Client: The target is a HEAT repeat protein from Methanoregulaceae: MTGTRAGADSVGAIVKDLYSHDWSTRQAAVQRIGSIGSPDDLSALFSLLRREKWYIREAAAAGIRVLSSPAVIPVLRAVMRDGDDILRNAATCALGNMRSREAEAILEKAADDPDCRVRKNARVSLQRIRAPLP

The starting minibinder is: MSRESLEIKRRFREAFRESLAEYIRASSPAEREAVFDRFEREGEPIYREQLRVNARVDDPEAFNAFMNLADDAFFAFDRAARELE

Backbone model:
């Protein structure tokens, strides 16, 4: 009996591609992560990443940092609570792409994160959110 | 790039070169897996040193250079694995 959902199968394929010996395949996986708009898909991705090696989590983080759909903010809030420093830092950067009072509140709290990189990037992300629109 | 970041890269590159040589010399798939696992495990503290430098000094180029080195290293192991099997 398989317990894999369709979204989990898709996200599992992304993580598999991050392990590919082919650079183009790895970069395509990073780009697919950056295009995730579904909270369920992103939540599944974070669940898989908790068990992955540091260099795979950093590769995925490159995609996570460019997420921009406000629909995933609740997932990013949860990662700020329960994720490791790599994933919290990626979420902090992603929140900077989302002009929302909810994202701003999360970033204000992240400015007091125990991790120095998270604190630094929370301040950068707050600047981005607070900047005038072009 | 700071001298500290250059030394961190040098240490990772040396660990990589030593581990890859050991990997190629290994006589069994189990031994090769153990060599790779050790390299991966021992590489994390070195990566963490670079993170600490970047927390103190805004030098995204140094972080990116380290991650490019790490990517190249893991790809070289994957290539070696395919050539040995």
């Amino acid at each position: 009996m398989t317990g894999t959902r369709a979204g989990a199968d898709s996200v599992g394929a992304i993580v598999k591609d991050l392990y590919s010996h082919d650079w183009s395949t790895r970069q395509a996986a990073v780009q697919r992560i950056g295009s995730i708009g579904s909270p369920d898909d992103l939540s599944a991705l974070f669940s898989l990443l908790r068990r992955e090696k540091w260099y795979i989590r950093e590769a995925a983080a490159a995609g996570i940092r460019v997420l921009s759909s406000p629909a995933v903010i609740p997932v990013l809030r949860a990662v700020m609570r329960d994720g490791d420093d790599i994933l919290r830092n990626a979420a902090t950067c992603a929140l900077g792409n989302m002009r929302s009072r909810e994202a701003e509140a999360i970033l204000e709290k992240a400015a007091d994160d125990p991790d120095c990189r998270v604190r630094k990037n929370a301040r950068v992300s707050l600047q981005r959110i607070r900047a005038p629109l072009p | 790039m700071s001298r500290e970041s250059l030394e961190i890269k040098r240490r990772f590159r040396e660990a990589f070169r030593e581990s890859l040589a050991e990997y190629i010399r290994a006589s069994s798939p189990a031994e090769r897996e153990a060599v790779f696992d050790r390299f991966e495990r021992e590489g994390e503290p070195i990566y963490r040193e670079q993170l600490r430098v970047n927390a103190r000094v805004d030098d995204p180029e140094a972080f990116n250079a380290f991650m490019n080195l790490a990517d190249d290293a893991f790809f070289a192991f994957d290539r070696a694995a395919r050539e040995l099997e």

Consultant: Every structure and binding outcome here is a prediction from modelling, not a measurement.

Client: In binder helices 1 and 2, Phe12 grazes target Trp54 and Glu44 packs against it. Would F12Q+E44R outcompete the starting design?

Consultant: No, it is predicted to lose badly, and no reliable bound arrangement emerges. Arginine reverses a charge beside Trp54, while glutamine may weaken the binder's core. Either could be responsible.

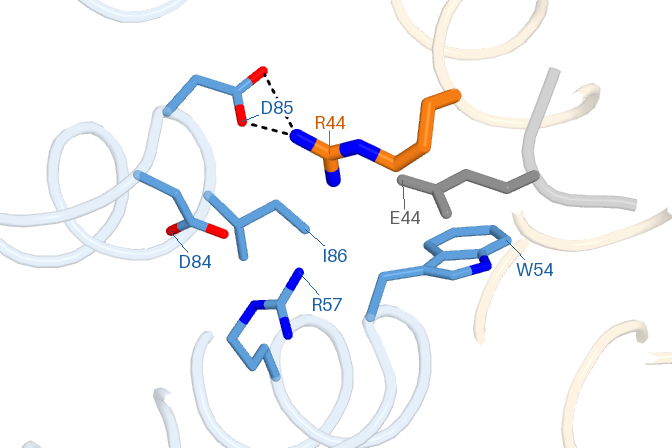
E44R near target Trp54, Arg57 and Asp85, with the old side chain gray, the new one orange and target residues blue. These views use one predicted model apiece and draw its polar contacts as dashes; the text counts only contacts that most of the models share.

Client: Binder Arg48 forms a salt bridge with target Asp85, though close to the like-charged Arg57. Binder Asp71, in helix 3, pairs with target Arg26. Does R48I+D71Y leave binding unchanged?

Consultant: No, predicted binding falls sharply. Ile48 finds no lasting partner, while Tyr71 packs against target Arg26, Tyr55 and Ala59 and hydrogen-bonds to the Ala59 backbone. Those gains apparently cannot offset losing the salt bridges.

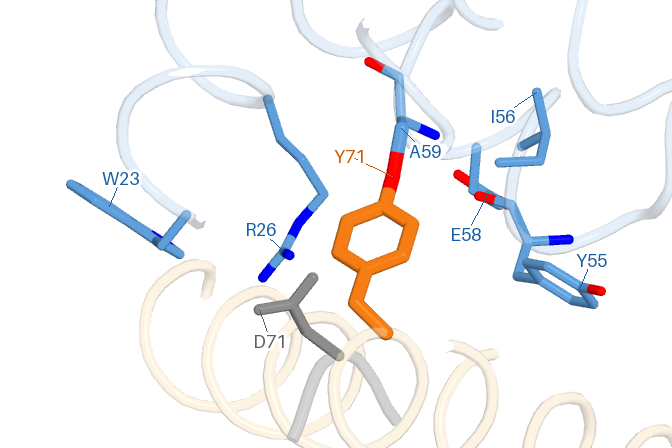
D71Y with target Arg26, Tyr55 and Ala59.

Client: Binder Leu51, in helix 2, rests against target Arg117, and Asp71 still pairs with target Arg26. Is L51V+D71Y beneficial, detrimental or neutral?

Consultant: Beneficial, by prediction, so it becomes the current lead. Val51 keeps the Arg117 contact. Tyr71 again reaches target Tyr55 and Ala59, with the backbone hydrogen bond, and binder Met67 now meets Tyr55 too. An aromatic ring seems to suit this patch, though valine may contribute. Since both mutants carry D71Y, R48I probably drove the previous loss.

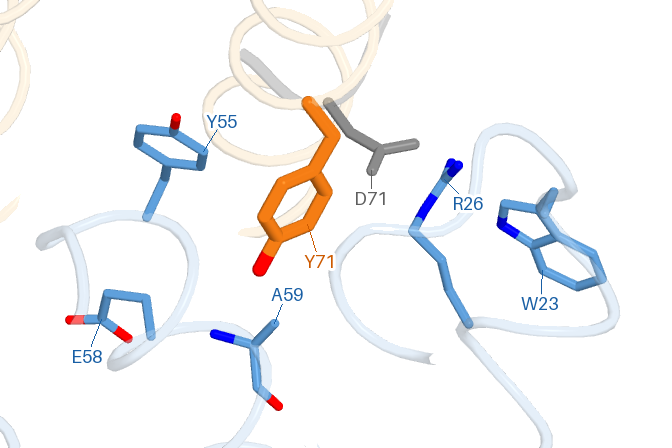
D71Y beside target Tyr55 and Ala59.

Client: Binder Ala55 sits against target Cys116 and Arg117, and binder Phe74 against target Trp54 and Tyr55. Would A55R+F74L make a poorer binder?

Consultant: Yes, a much poorer one in the model. Arg55 keeps alanine's partners, but Leu74 holds only Tyr55. Binder Asn54 loses its backbone hydrogen bond to target Lys120, and Tyr71 leaves target Tyr55. A long, positive side chain may be unwelcome beside Arg117 and Lys120, though leucine could share the blame.

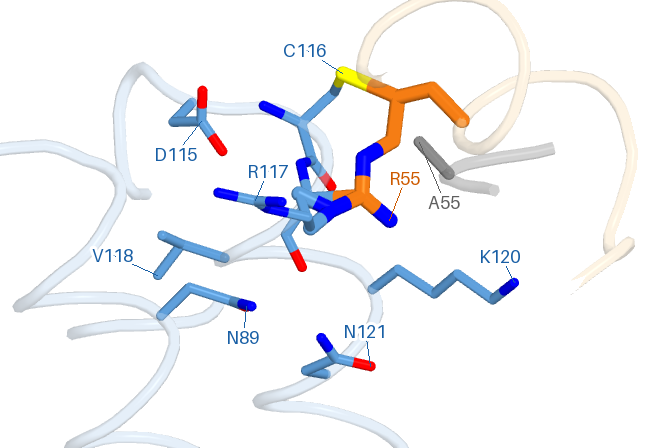
A55R among target Cys116, Arg117 and Lys120.

Client: I'm considering A55Y+R79S. Binder Ala55 contacts target Cys116 and Arg117, while Arg79 in helix 3 has no regular partner. Better or worse than the current lead?

Consultant: Worse; expected binding drops. The new tyrosine packs against target Arg117 and Lys120 and hydrogen-bonds to Asn121, but leaves Cys116. Ser79 just brushes target His21. Binder Asn54 again loses its bond to Lys120, hinting that bulk here disturbs the end of helix 2.

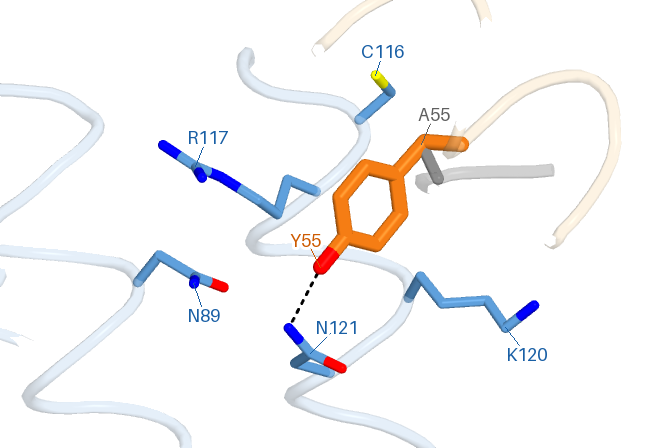
A55Y with target Cys116, Arg117, Lys120 and Asn121.

Client: Binder Glu40, in helix 2, packs against target Lys53 and Tyr55 and forms a salt bridge with Lys53. Binder Arg82 packs against and hydrogen-bonds to target His21. True or false: E40K+R82M binds less well than the current lead.

Consultant: True, far less well by prediction. Lys40 stays against Lys53, so attraction probably becomes repulsion. Met82 hardly reaches His21, which may add to the cost.

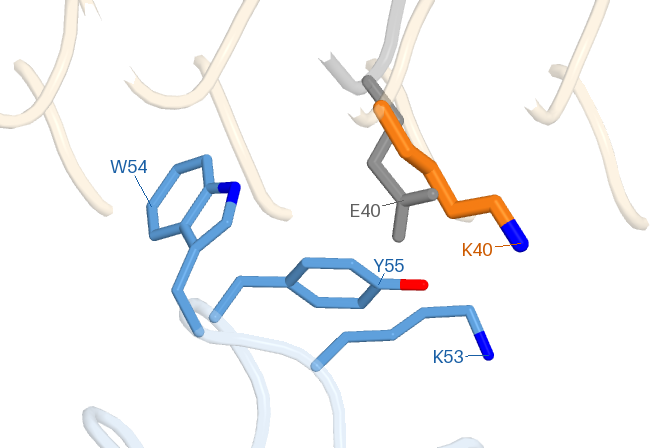
E40K beside target Lys53, Trp54 and Tyr55.

Client: In binder helix 3, Phe63 lies against target Glu58, and Met67 against target Trp54, Tyr55 and Glu58. Would F63K+M67V outcompete the current lead?

Consultant: No, it is expected to lose heavily, and the model cannot place it with confidence. Lysine might seem a good partner for Glu58, but it removes a hydrophobic ring, and valine lacks methionine's reach. Together they may hollow out the central packing.

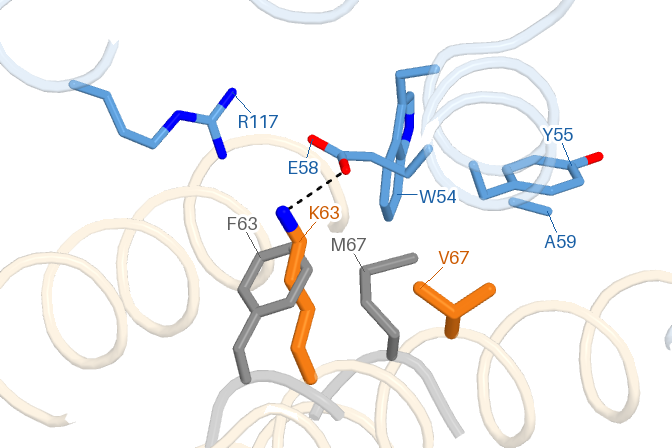
F63K+M67V facing target Trp54, Tyr55 and Glu58.

Client: Binder Tyr47, in helix 2, packs against target Trp54, Glu58 and Ile86 and hydrogen-bonds to Glu58. Binder Glu40 pairs with target Lys53. Does E40S+Y47W leave binding unchanged?

Consultant: No, modelled binding goes down steeply. Trp47 keeps the packing partners but loses the hydrogen bond. Ser40 touches Lys53 and makes a backbone hydrogen bond to Trp54, yet cannot form a salt bridge. Binder Phe12 and Ala70 gain contact with Trp54, but extra packing seems a poor replacement for the lost polar pairings.

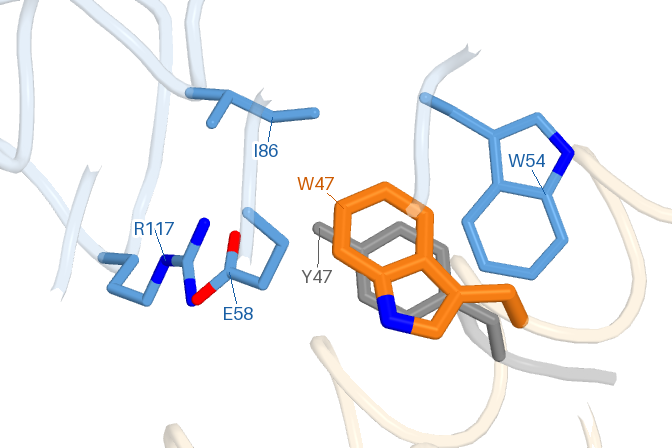
Y47W with target Trp54, Glu58 and Ile86.

Client: How would you label Y47L+F74Y? Binder Tyr47 contacts target Trp54, Glu58 and Ile86, and Phe74 contacts target Trp54 and Tyr55.

Consultant: Detrimental, according to the prediction. Leu47 retains only Trp54, Tyr74 meets target Lys53 and Tyr55, and the binder shifts position. Binder Glu40 stops packing against Lys53 and Tyr55, and Tyr71 loses its bond to target Ala59. Neither replacement for Tyr47 keeps the Glu58 hydrogen bond, suggesting that the hydroxyl helps anchor the binder.

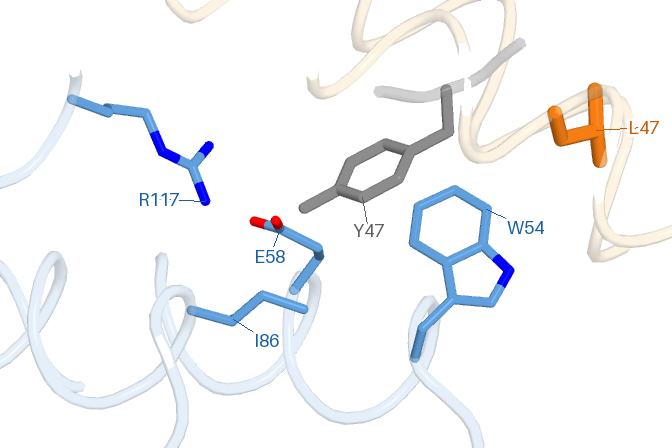
Y47L near target Trp54, Glu58 and Ile86.

Client: Binder Met67 lies across target Trp54, Tyr55 and Glu58, and Arg82 bonds to target His21. Suppose M67F+R82Y were present. Would binding be poorer?

Consultant: Yes, it is computed to be far poorer. Phe67 contacts target Glu58 and Ala59, abandoning both aromatics, and Tyr82 has no stable contact. Binder Tyr71 moves from target Tyr55 toward Leu18 and Arg26, losing its Ala59 bond. Even a new salt bridge from binder Asp72 to Arg26 does not compensate. The rigid ring may crowd Tyr71.

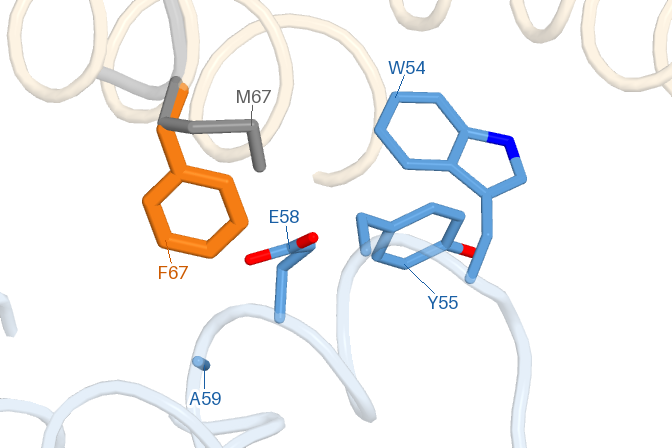
M67F with target Trp54, Tyr55, Glu58 and Ala59.

Client: Should I order F36Y+M67F? Binder Phe36, in helix 2, only skims target Tyr55, while Met67 packs against it, Trp54 and Glu58.

Consultant: Predicted binding is much worse than the current lead's. Tyr36 just grazes target Lys53 and Tyr55. Phe67 again settles on target Glu58 and Ala59, and Tyr71 again trades its Ala59 bond for one to the Leu18 backbone. The repeat with a different partner points to M67F, and suggests methionine's flexibility matters.

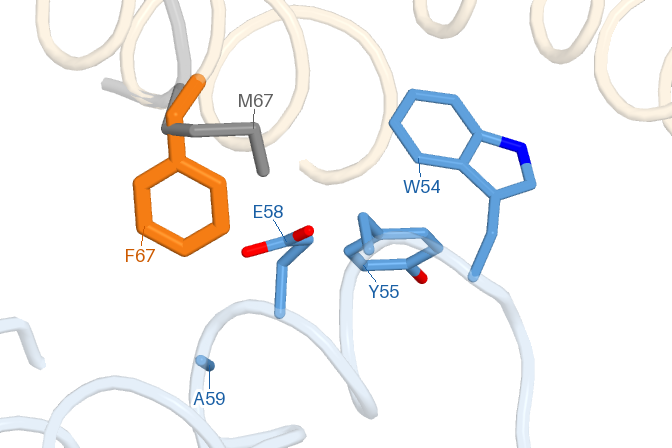
M67F against target Glu58 and Ala59, near Trp54 and Tyr55.

Client: Binder Ala55 touches target Cys116 and Arg117, and Tyr71 engages target Tyr55 and Ala59. True or false: A55I+Y71P weakens binding.

Consultant: True, and the predicted loss is large. Ile55 keeps alanine's contacts, but Pro71 has no steady partner, and binder Phe63 leaves target Glu58. Proline removes the ring and its hydrogen bond and may distort helix 3, so this says little about isoleucine.

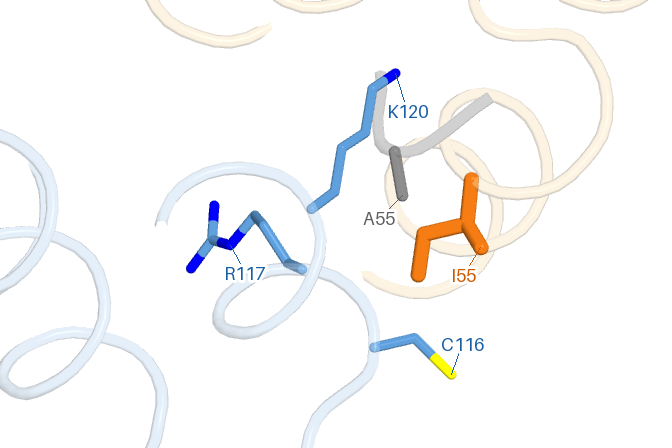
A55I beside target Cys116, Arg117 and Lys120.

Client: Binder Arg25, in helix 1, makes no lasting target contact, and Phe74 packs against target Trp54 and Tyr55. Would R25A+F74I outcompete the current lead?

Consultant: Yes, it is predicted to, and both substitutions join the current lead. Ala25 stays clear of the target, Ile74 touches only Tyr55, and binder Arg82 stops packing against target His21. The contacts don't explain the gain, and neither substitution can take sole credit. A ring at 74 does appear dispensable, which shifts suspicion toward A55R in the A55R+F74L mutant.

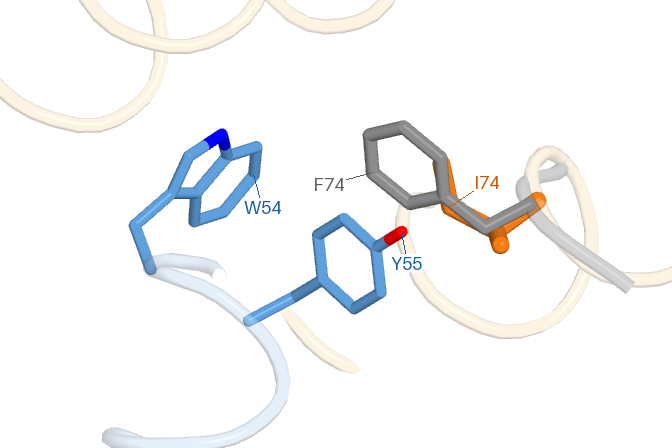
F74I with target Trp54 and Tyr55.

Client: Binder Lys9, in helix 1, has no regular target partner. Phe75, in helix 3, covers target Tyr19, Ser20, His21 and Arg26. Does K9A+F75I leave binding unchanged?

Consultant: No, computed binding goes down. Ala9 makes no contact, and Ile75 keeps only His21. Binder Asp78 gains packing and a hydrogen bond with His21, but Tyr71 loses target Tyr55 and its Ala59 bond. Phenylalanine's broad ring probably spans this loop and its flanking helices better.

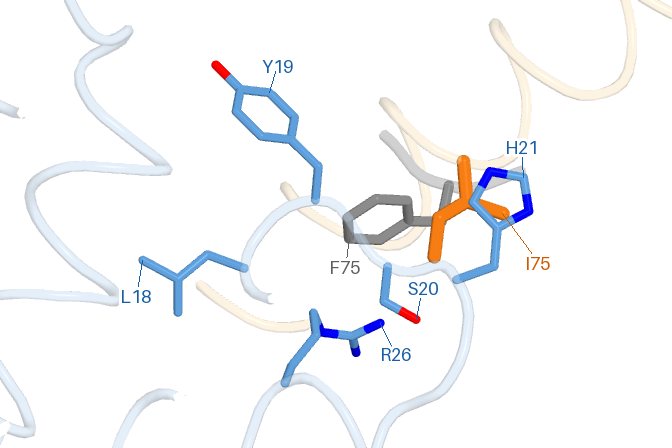
F75I near target Tyr19, Ser20, His21 and Arg26.

Client: Binder Glu44 packs against target Trp54, and binder Asn54 has its backbone hydrogen bond to target Lys120. Which label fits E44D+N54Q?

Consultant: Strongly detrimental, as modelled. Asp44 scarcely reaches the tryptophan, and Gln54 only brushes Lys120. Binder Tyr71 also slips from target Tyr55 and Ala59 toward Arg26. Both substitutions preserve chemical character, so side-chain length seems to matter at one or both sites.

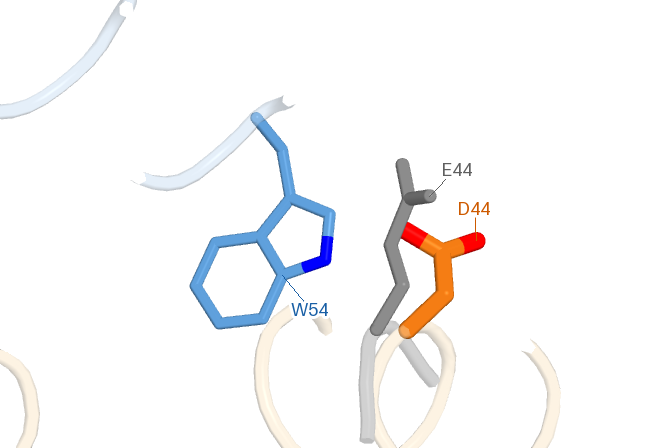
E44D beside target Trp54.

Client: Binder Phe36 lightly touches target Tyr55, and binder Asn54 bonds to target Lys120. Would F36W+N54T be a poorer binder?

Consultant: Yes, the prediction is poorer. Trp36 now packs against Tyr55 and binder Arg82 regains target His21, but binder Met67 loses Tyr55 and Thr54 has no dependable contact. Both replacements for binder Asn54 lose the Lys120 bond, so asparagine may support the backbone shape needed there.

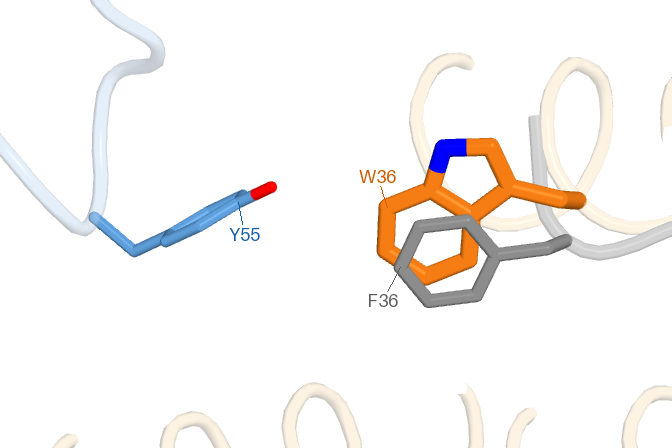
F36W with target Tyr55.

Client: Neither binder Tyr23, in helix 1, nor Pro60, early in helix 3, has a steady target contact. Is Y23L+P60D better or worse than the current lead?

Consultant: Better; predicted binding improves, and both are carried forward. Neither new residue engages the target, so contacts offer no explanation. Leucine favors helices and aspartate can stabilize a helix's beginning, so an effect on the binder's own fold is possible.

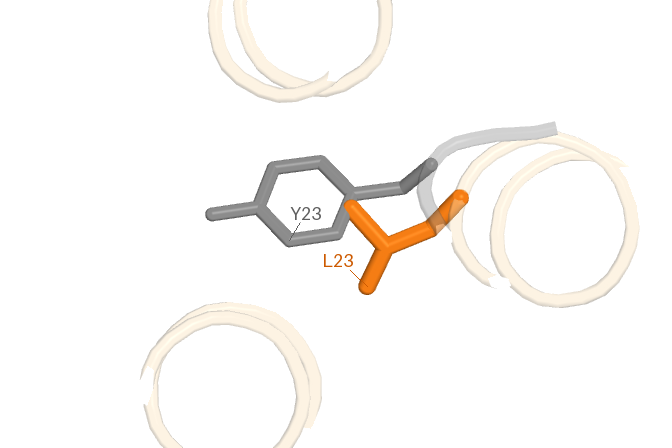
Y23L, with no target residue close enough to be drawn.

Client: Which design is best overall?

Consultant: That one, combining Y23L+R25A+L51V+P60D+D71Y+F74I. It has a confidently modelled interface and is predicted to bind far better than the starting design: MSRESLEIKRRFREAFRESLAELIAASSPAEREAVFDRFEREGEPIYREQVRVNARVDDDEAFNAFMNLAYDAIFAFDRAARELE

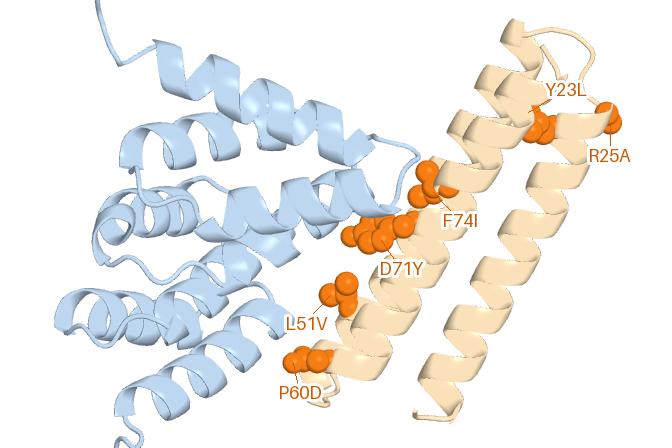
The final complex, with the target pale blue, the binder pale orange and side chains that differ from the start as orange spheres.

Client: What does this target want from a binder?

Consultant: The predictions favor close packing around target Trp54, Tyr55 and Glu58, supported by well-placed polar contacts, although paired substitutions leave individual contributions uncertain.

On binder helix 2, they favor acidic Glu40 opposite target Lys53, Glu44 long enough to reach Trp54, Tyr47 bonding to Glu58, and positive Arg48 opposite Asp85. Compact Val51 and small Ala55 suit the target's Cys116 and Arg117 patch, while binder Asn54 and Asp58 hold target Lys120.

On helix 3, they favor Phe63 and flexible Met67 at the center, Tyr71 bonding to the target's Ala59 backbone, hydrophobic Ile74 against Tyr55, and a broad ring at 75 over the His21 loop.

They disfavor reversing or removing the charges at binder positions 40 and 48, replacing Tyr47 or Asn54, bulk at 55, a ring at 67 and proline at 71. More contacts do not guarantee better predicted binding, especially when Tyr71 is displaced or the bonds to target Glu58 or Lys120 are lost.